# Mutating a minibinder against a Persicobacteraceae lipopolysaccharide-assembly protein

The binder covers a patch of β-strands and neighbouring loops on a lipopolysaccharide-assembly protein from Persicobacteraceae. The patch is rich in aspartate and glutamate, with asparagines and a few nonpolar side chains among them.

Target sequence, possibly one domain of the protein: MNKFKLYIGNLLFIAASTFLFSGCGFYSFTGASIDYSKVRTISIGTFYDESNAGPANLSQDFTNAIRDYFQQNTSLALVDEEGDLQIEGIITGYRFSPQAPQSGGNQNIDGADAAGVERLTITVKADYINNSDDTFDFENKSFSFFDDYDPNSQDRSSAEQNLIPVITDQIILDIFNATVANW

Starting 66-residue minibinder: DDPIELKVRRFKFSRPPNPPYLVRVKRNGEMKPLYFPFDAKRLEFEFQGRRYVVERRGDEFFVREI

Backbone model:
């Protein structure tokens, strides 16, 4: 009887402590690798598409997306140039490739569907500078991600519209984690 | 008395009018960025109560106290 009441009391205390910590995490959450007393602005250069393979709007869409992401997920002010943090880069790869059937090649019961999928891979190279603390600076770092589609279900043009945002959002998250979050 | 350090980063993807180099000086745990114009060959600056000059020779940069 007393041990049961003690377990319930301990559980309630742990749950209440968890709620308290949730509030505190927000205040310092975005500054894990960043001293916001010294760093207030970020500049993100245009990511030109040097793959010669992507759609015409890829550079503009990627550049807008990464700028928006940093504005929405940090307290930093976006400036045109000479930010306390600086990110510059280029899109270096945009490539469709055929992929073998799923892992192991024969995930179907009888292996009747040996046809693979097509994979879009996008690669970006970036430079990062923190003018207050160069510990996490990098240059010429590659970020790459891919997503697949079934060419029997969609044509490539329709699939691109869905694949590109998924791929670029992950690349942007990877850049964010390498710069301001540093997981 | 810690000596001043010079750190130069080349932005491989920089385009005009942005300079291709970020020149940073570091002393006593503090950093100061120096923004060179494209055609500048030297820049005098004050840092931590001392006066310095950075001189550019091609793609190389040198710092000294003056």
């Amino acid at each position: 009887m007393n041990k049961f009441k003690l377990y319930i009391g301990n559980l309630l205390f742990i749950a209440a402590s968890t709620f308290l910590f949730s509030g505190c995490g927000f205040y310092s959450f975005t500054g894990a690798s960043i001293d916001y007393s010294k760093v207030r602005t970020i500049s993100i250069g245009t990511f030109y598409d040097e793959s010669n393979a992507g759609p015409a709007n890829l550079s503009q869409d990627f550049t807008n997306a990464i700028r928006d992401y940093f504005q929405q997920n940090t307290s930093l002010a976006l400036v045109d140039e000479e930010g306390d943090l600086q990110i510059e880069g280029i899109i270096t790869g945009y490539r469709f490739s055929p992929q073998a059937p799923q892992s192991g090649g024969n995930q179907n019961i009888d292996g009747a569907d040996a046809a693979g999928v097509e994979r879009l891979t996008i690669t970006v190279k970036a430079d990062y500078i923190n003018n207050s603390d160069d510990t996490f600076d990098f240059e010429n770092k590659s970020f790459s991600f891919f997503d697949d589609y079934d060419p029997n279900s969609q044509d490539r043009s329709s699939a691109e519209q869905n694949l590109i945002p998924v791929i670029t959002d992950q690349i942007i998250l990877d850049i964010f984690n390498a710069t301001v979050a540093n997981w | 008395d810690d000596p001043i350090e010079l750190k130069v980063r080349r932005f491989k993807f920089s385009r005009p009018p942005n300079p291709p180099y970020l020149v940073r000086v570091k002393r006593n745990g503090e950093m100061k960025p120096l923004y060179f114009p494209f055609d500048a060959k030297r820049l005098e600056f004050e840092f931590q109560g001392r006066r310095y000059v950075v001189e550019r020779r091609g793609d190389e940069f040198f710092v000294r106290e003056i």

All structures and outcomes here come from a structural model, so they are plausible predictions that no experiment has checked. Each mutant is compared with its parent, the best design up to that point.

## Y35→H

With Y35→H, in the binder's third strand, the design is predicted to bind worse. The tyrosine lies against target E82 and hydrogen-bonds to target N131. Histidine is shorter and may not reach both, though the model cannot place this mutant reliably.

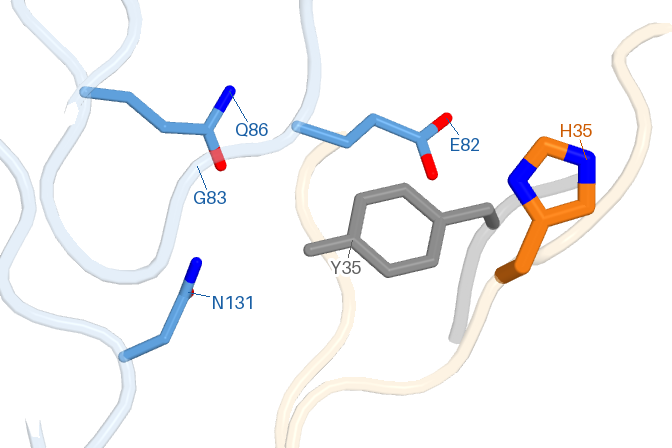
Y35→H beside target E82, G83, Q86 and N131, with the old side chain gray, the new one orange and target residues blue. Here and below, any dashes link polar atoms that lie close in one sampled model; a bond that most other predictions lack is treated as absent in the text.

## F11→E

The loop mutation F11→E makes binding less likely, by the model. The parent's ring rests on target E88 and I129, while the mutant has no dependable docked position. Glutamate probably gives up nonpolar contact and is repelled by E88.

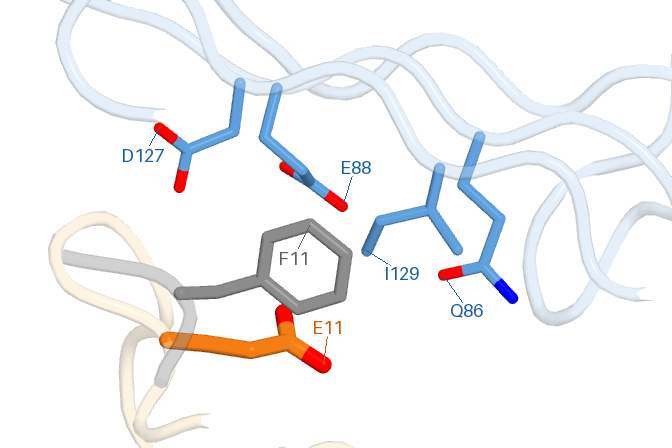
F11→E with target Q86, E88, D127 and I129.

## M31→K

M31→K, in the third strand, leaves predicted binding about the same. Methionine lies along the target loop from N131 to D134, whereas lysine makes only a salt bridge to D134. The charge pair may offset the lost packing, and the parent stays.

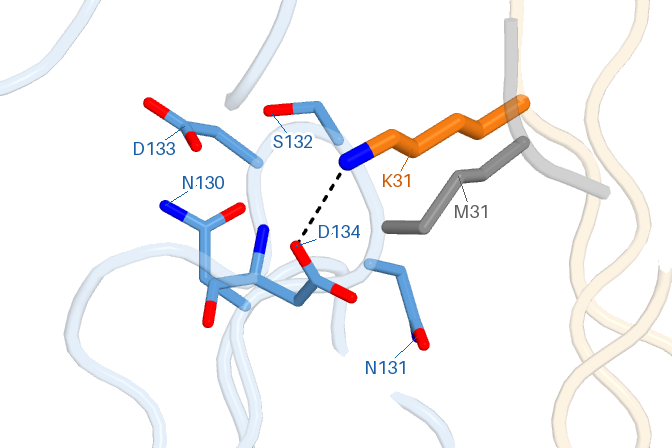
M31→K beside target residues N130 to D134.

## M31→I and I66→L

The mutant combining M31→I and I66→L is expected to be a far stronger binder. I31 keeps methionine's contacts with target N131, D133 and D134, but not S132. Position 66, the binder's C-terminus, has no lasting target contact in either design. Elsewhere, binder K12 gains a backbone hydrogen bond to target E88 and a salt bridge to D127, while binder F11 leaves E88.

The β-branched isoleucine may steady its strand, but neither mutation is tested alone. Both go into the new parent.

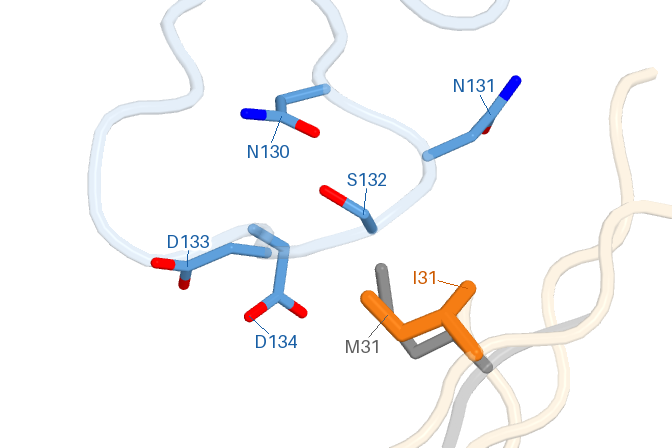
M31→I beside target residues N130 to D134.

## F13→L

F13→L, in a binder loop, is predicted to weaken binding. Like phenylalanine, leucine touches target E88, G89, I90 and D127, but it trades K125 for A126. Binder K12 loses its new interactions and binder R15 comes off target Y48, although binder I31 picks up target S132. A flat ring may hold this loop against the target's strands better than leucine does.

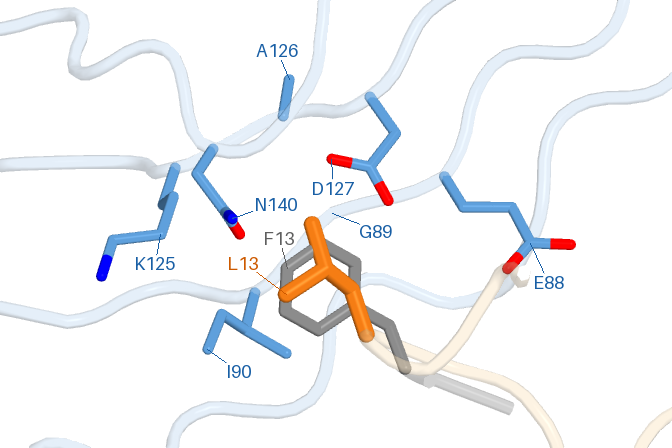
F13→L among target E88, G89, I90, K125, A126, D127 and N140.

## R15→L

Carrying R15→L in the same loop, the mutant is about as likely to bind as its parent, by the model. Arginine leans on target Y48 and pairs with E50, while leucine finds no stable partner. Those contacts seem to add little overall. The parent keeps R15.

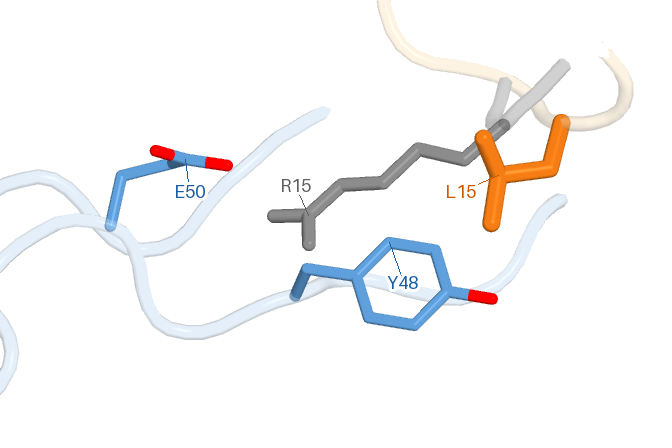
R15→L with target Y48 and E50.

## I31→F

The I31→F mutant is predicted to bind far worse. Isoleucine fits against target N131, D133 and D134, but with phenylalanine the model settles on no convincing complex. Since methionine and lysine are also accommodated here, the trouble may be the ring's rigid bulk.

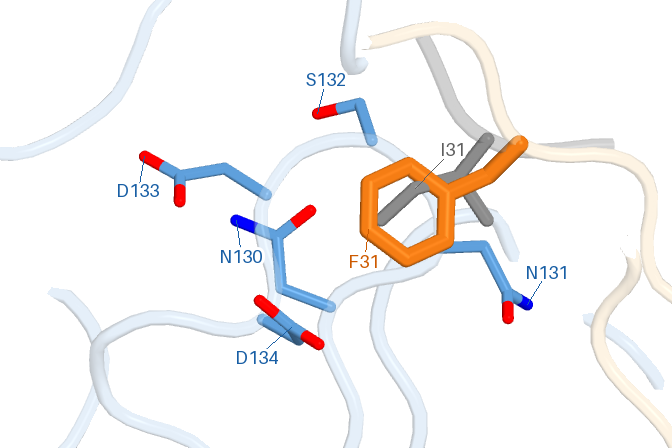
I31→F beside target residues N130 to D134.

## Y35→H with I31 and L66

On the current parent, Y35→H is expected to give a much weaker binder. Here the tyrosine touches target E82 and hydrogen-bonds to both Q86 and N131. Histidine again leaves the binder's placement uncertain, which suggests that a smaller polar ring cannot do the same job.

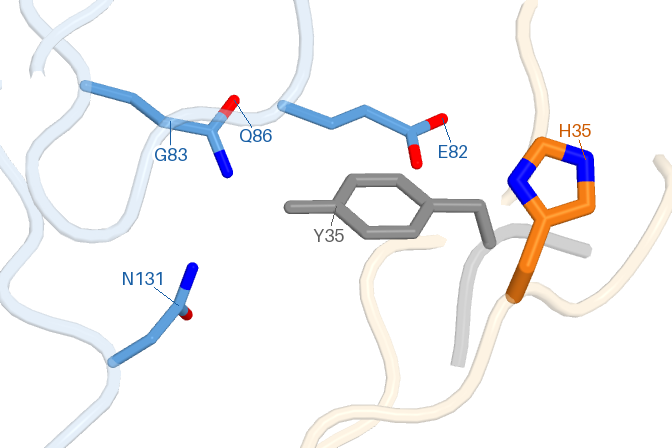
Y35→H with target E82, G83, Q86 and N131.

## F13→Y

With F13→Y, the design is predicted to bind better. The ring stays on target E88, G89, I90 and D127, loses K125 and gains a hydrogen bond to N140. Binder F11 returns to target E88, while binder R15 lets go of target Y48 and E50. The hydroxyl plausibly adds a polar anchor while preserving the aromatic fit. This mutant becomes the parent.

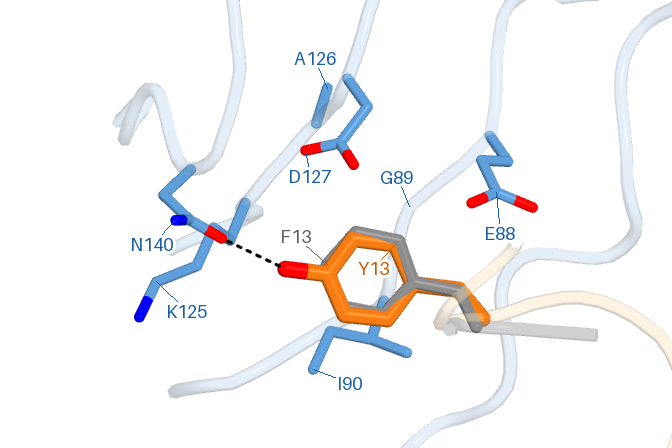
F13→Y among target E88, G89, I90, K125, A126, D127 and N140.

## R9→Q and R24→T

Together, R9→Q in the first strand and R24→T in the second make binding far less likely, by the model. R9 forms salt bridges with target D137 and E139, touches I129 and hydrogen-bonds to the F138 backbone. R24 also pairs with target D137 and bonds to the N130 backbone.

The mutant cannot be docked with any certainty. Shorter, neutral side chains probably dismantle this network, though each mutation's share is unknown.

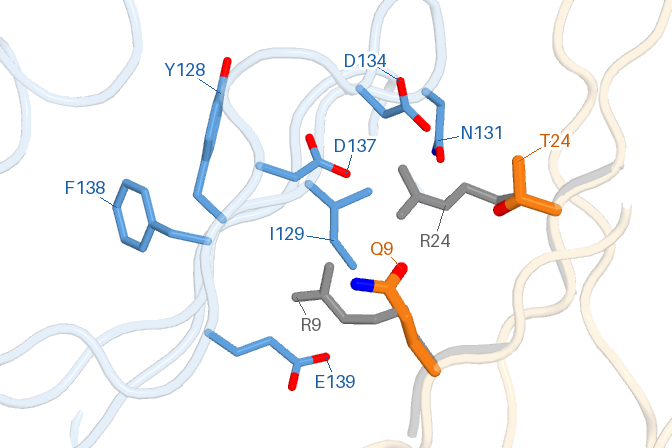
R9→Q and R24→T, laid onto the parent's pose, with target Y128, I129, N131, D134, D137, F138 and E139.

## K7→L

K7→L, in the first strand, is expected to make a weaker binder. Leucine still touches target D134 but cannot form lysine's salt bridge with it. Nonpolar contact appears to be a poor substitute beside a carboxylate.

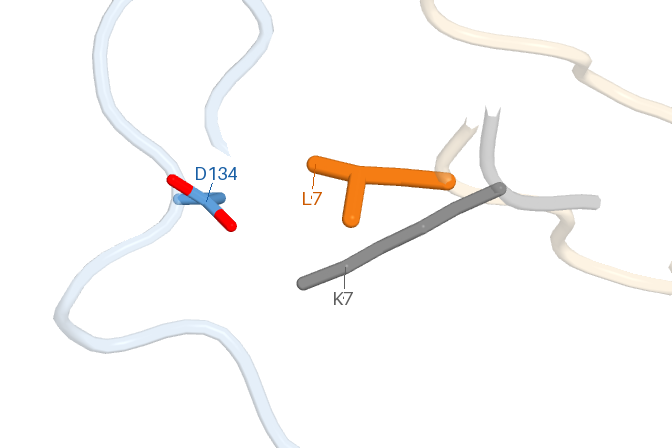
K7→L next to target D134.

## R24→E

Predicted binding is far worse after R24→E. Arginine engages target D137 and the N130 backbone, whereas the mutant yields no trustworthy arrangement. Glutamate would put a negative charge beside D137, so repulsion probably compounds the loss of those bonds.

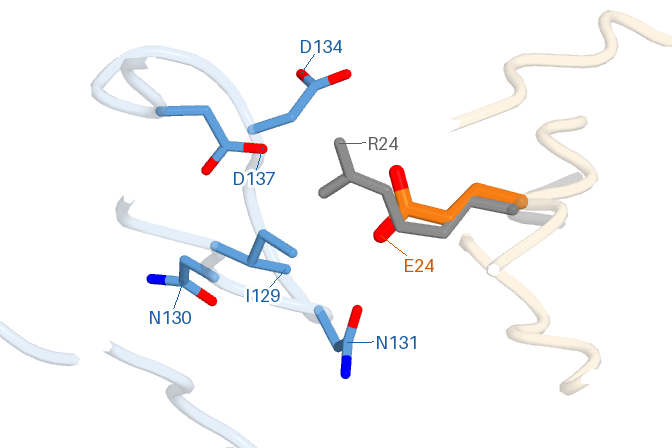
R24→E, laid onto the parent's pose, with target I129, N130, N131, D134 and D137.

## K7→Y

By the model, the K7→Y mutant is less likely to bind. The salt bridge to target D134 disappears, and tyrosine makes no persistent contact in its place. Together with the leucine result, this points to positive charge as the useful feature here.

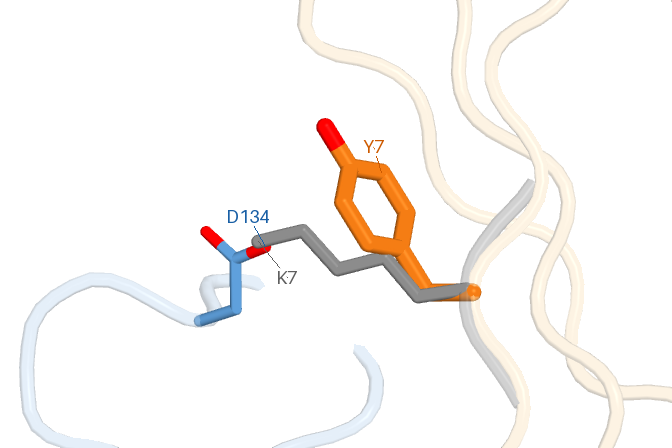
K7→Y next to target D134.

## Y35→V

Y35→V gives a design predicted to bind much worse. Valine still meets target E82 but lacks tyrosine's hydrogen bond to Q86. Binder R9 switches its salt bridge from target D137 to D127, and binder F11 gains contact with target I129 as binder L22 loses it. Taken with histidine, valine suggests that this site needs tyrosine's combination of reach and hydrogen bonding.

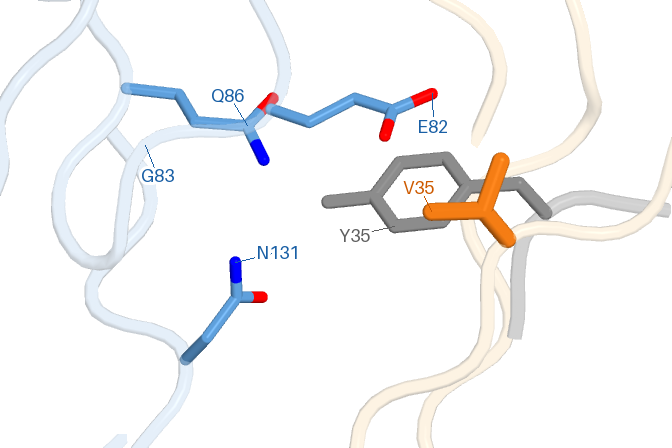
Y35→V with target E82, G83, Q86 and N131.

## P16→R

The loop mutant P16→R is expected to be a stronger binder. Proline has no regular partner on the target, while arginine lies against target E81 and forms a salt bridge with it. Binder R15 regains target Y48 and E50, and binder K12 loses its backbone hydrogen bond to target E88. The added charge pair is a likely cause, and removing proline may also let the loop adjust. R16 is kept.

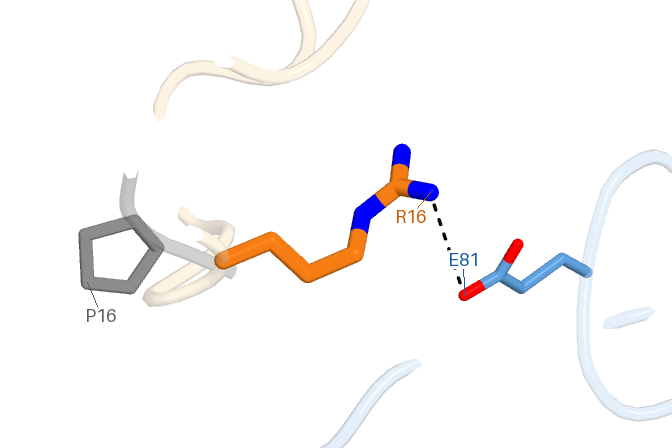
P16→R next to target E81.

## What this target wants from a binder

The best design carries F13→Y, P16→R, M31→I and I66→L. Its interface is modelled with confidence, and it is predicted to bind far better than the starting design.

Its sequence: DDPIELKVRRFKYSRRPNPPYLVRVKRNGEIKPLYFPFDAKRLEFEFQGRRYVVERRGDEFFVREL

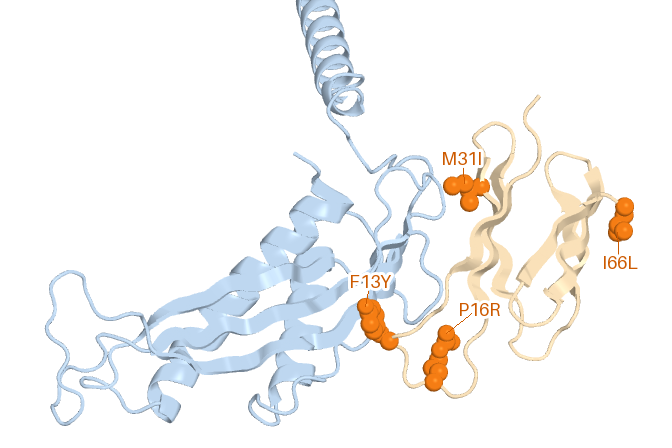
The whole final complex, with the target pale blue, the binder pale orange and side chains that differ from the start as orange spheres.

The predictions favor long, positive side chains facing the target's carboxylates: binder K7 at D134, R9 at D137 and E139, R24 at D137, and R16 at E81. Salt bridges are not equally valuable, since binder R15 can give up its pairing with little predicted change.

They also favor tyrosine at binder positions 13 and 35, where it combines packing with hydrogen bonds, to target N140 from the former and Q86 and N131 from the latter. At binder position 31, isoleucine suits the target loop, although its benefit is seen only alongside L66.

By the model, the binder should avoid glutamate at 11 or 24, neutral replacements at 7 or at 9 and 24 together, leucine at 13, a bulky ring at 31, and shorter side chains at 35.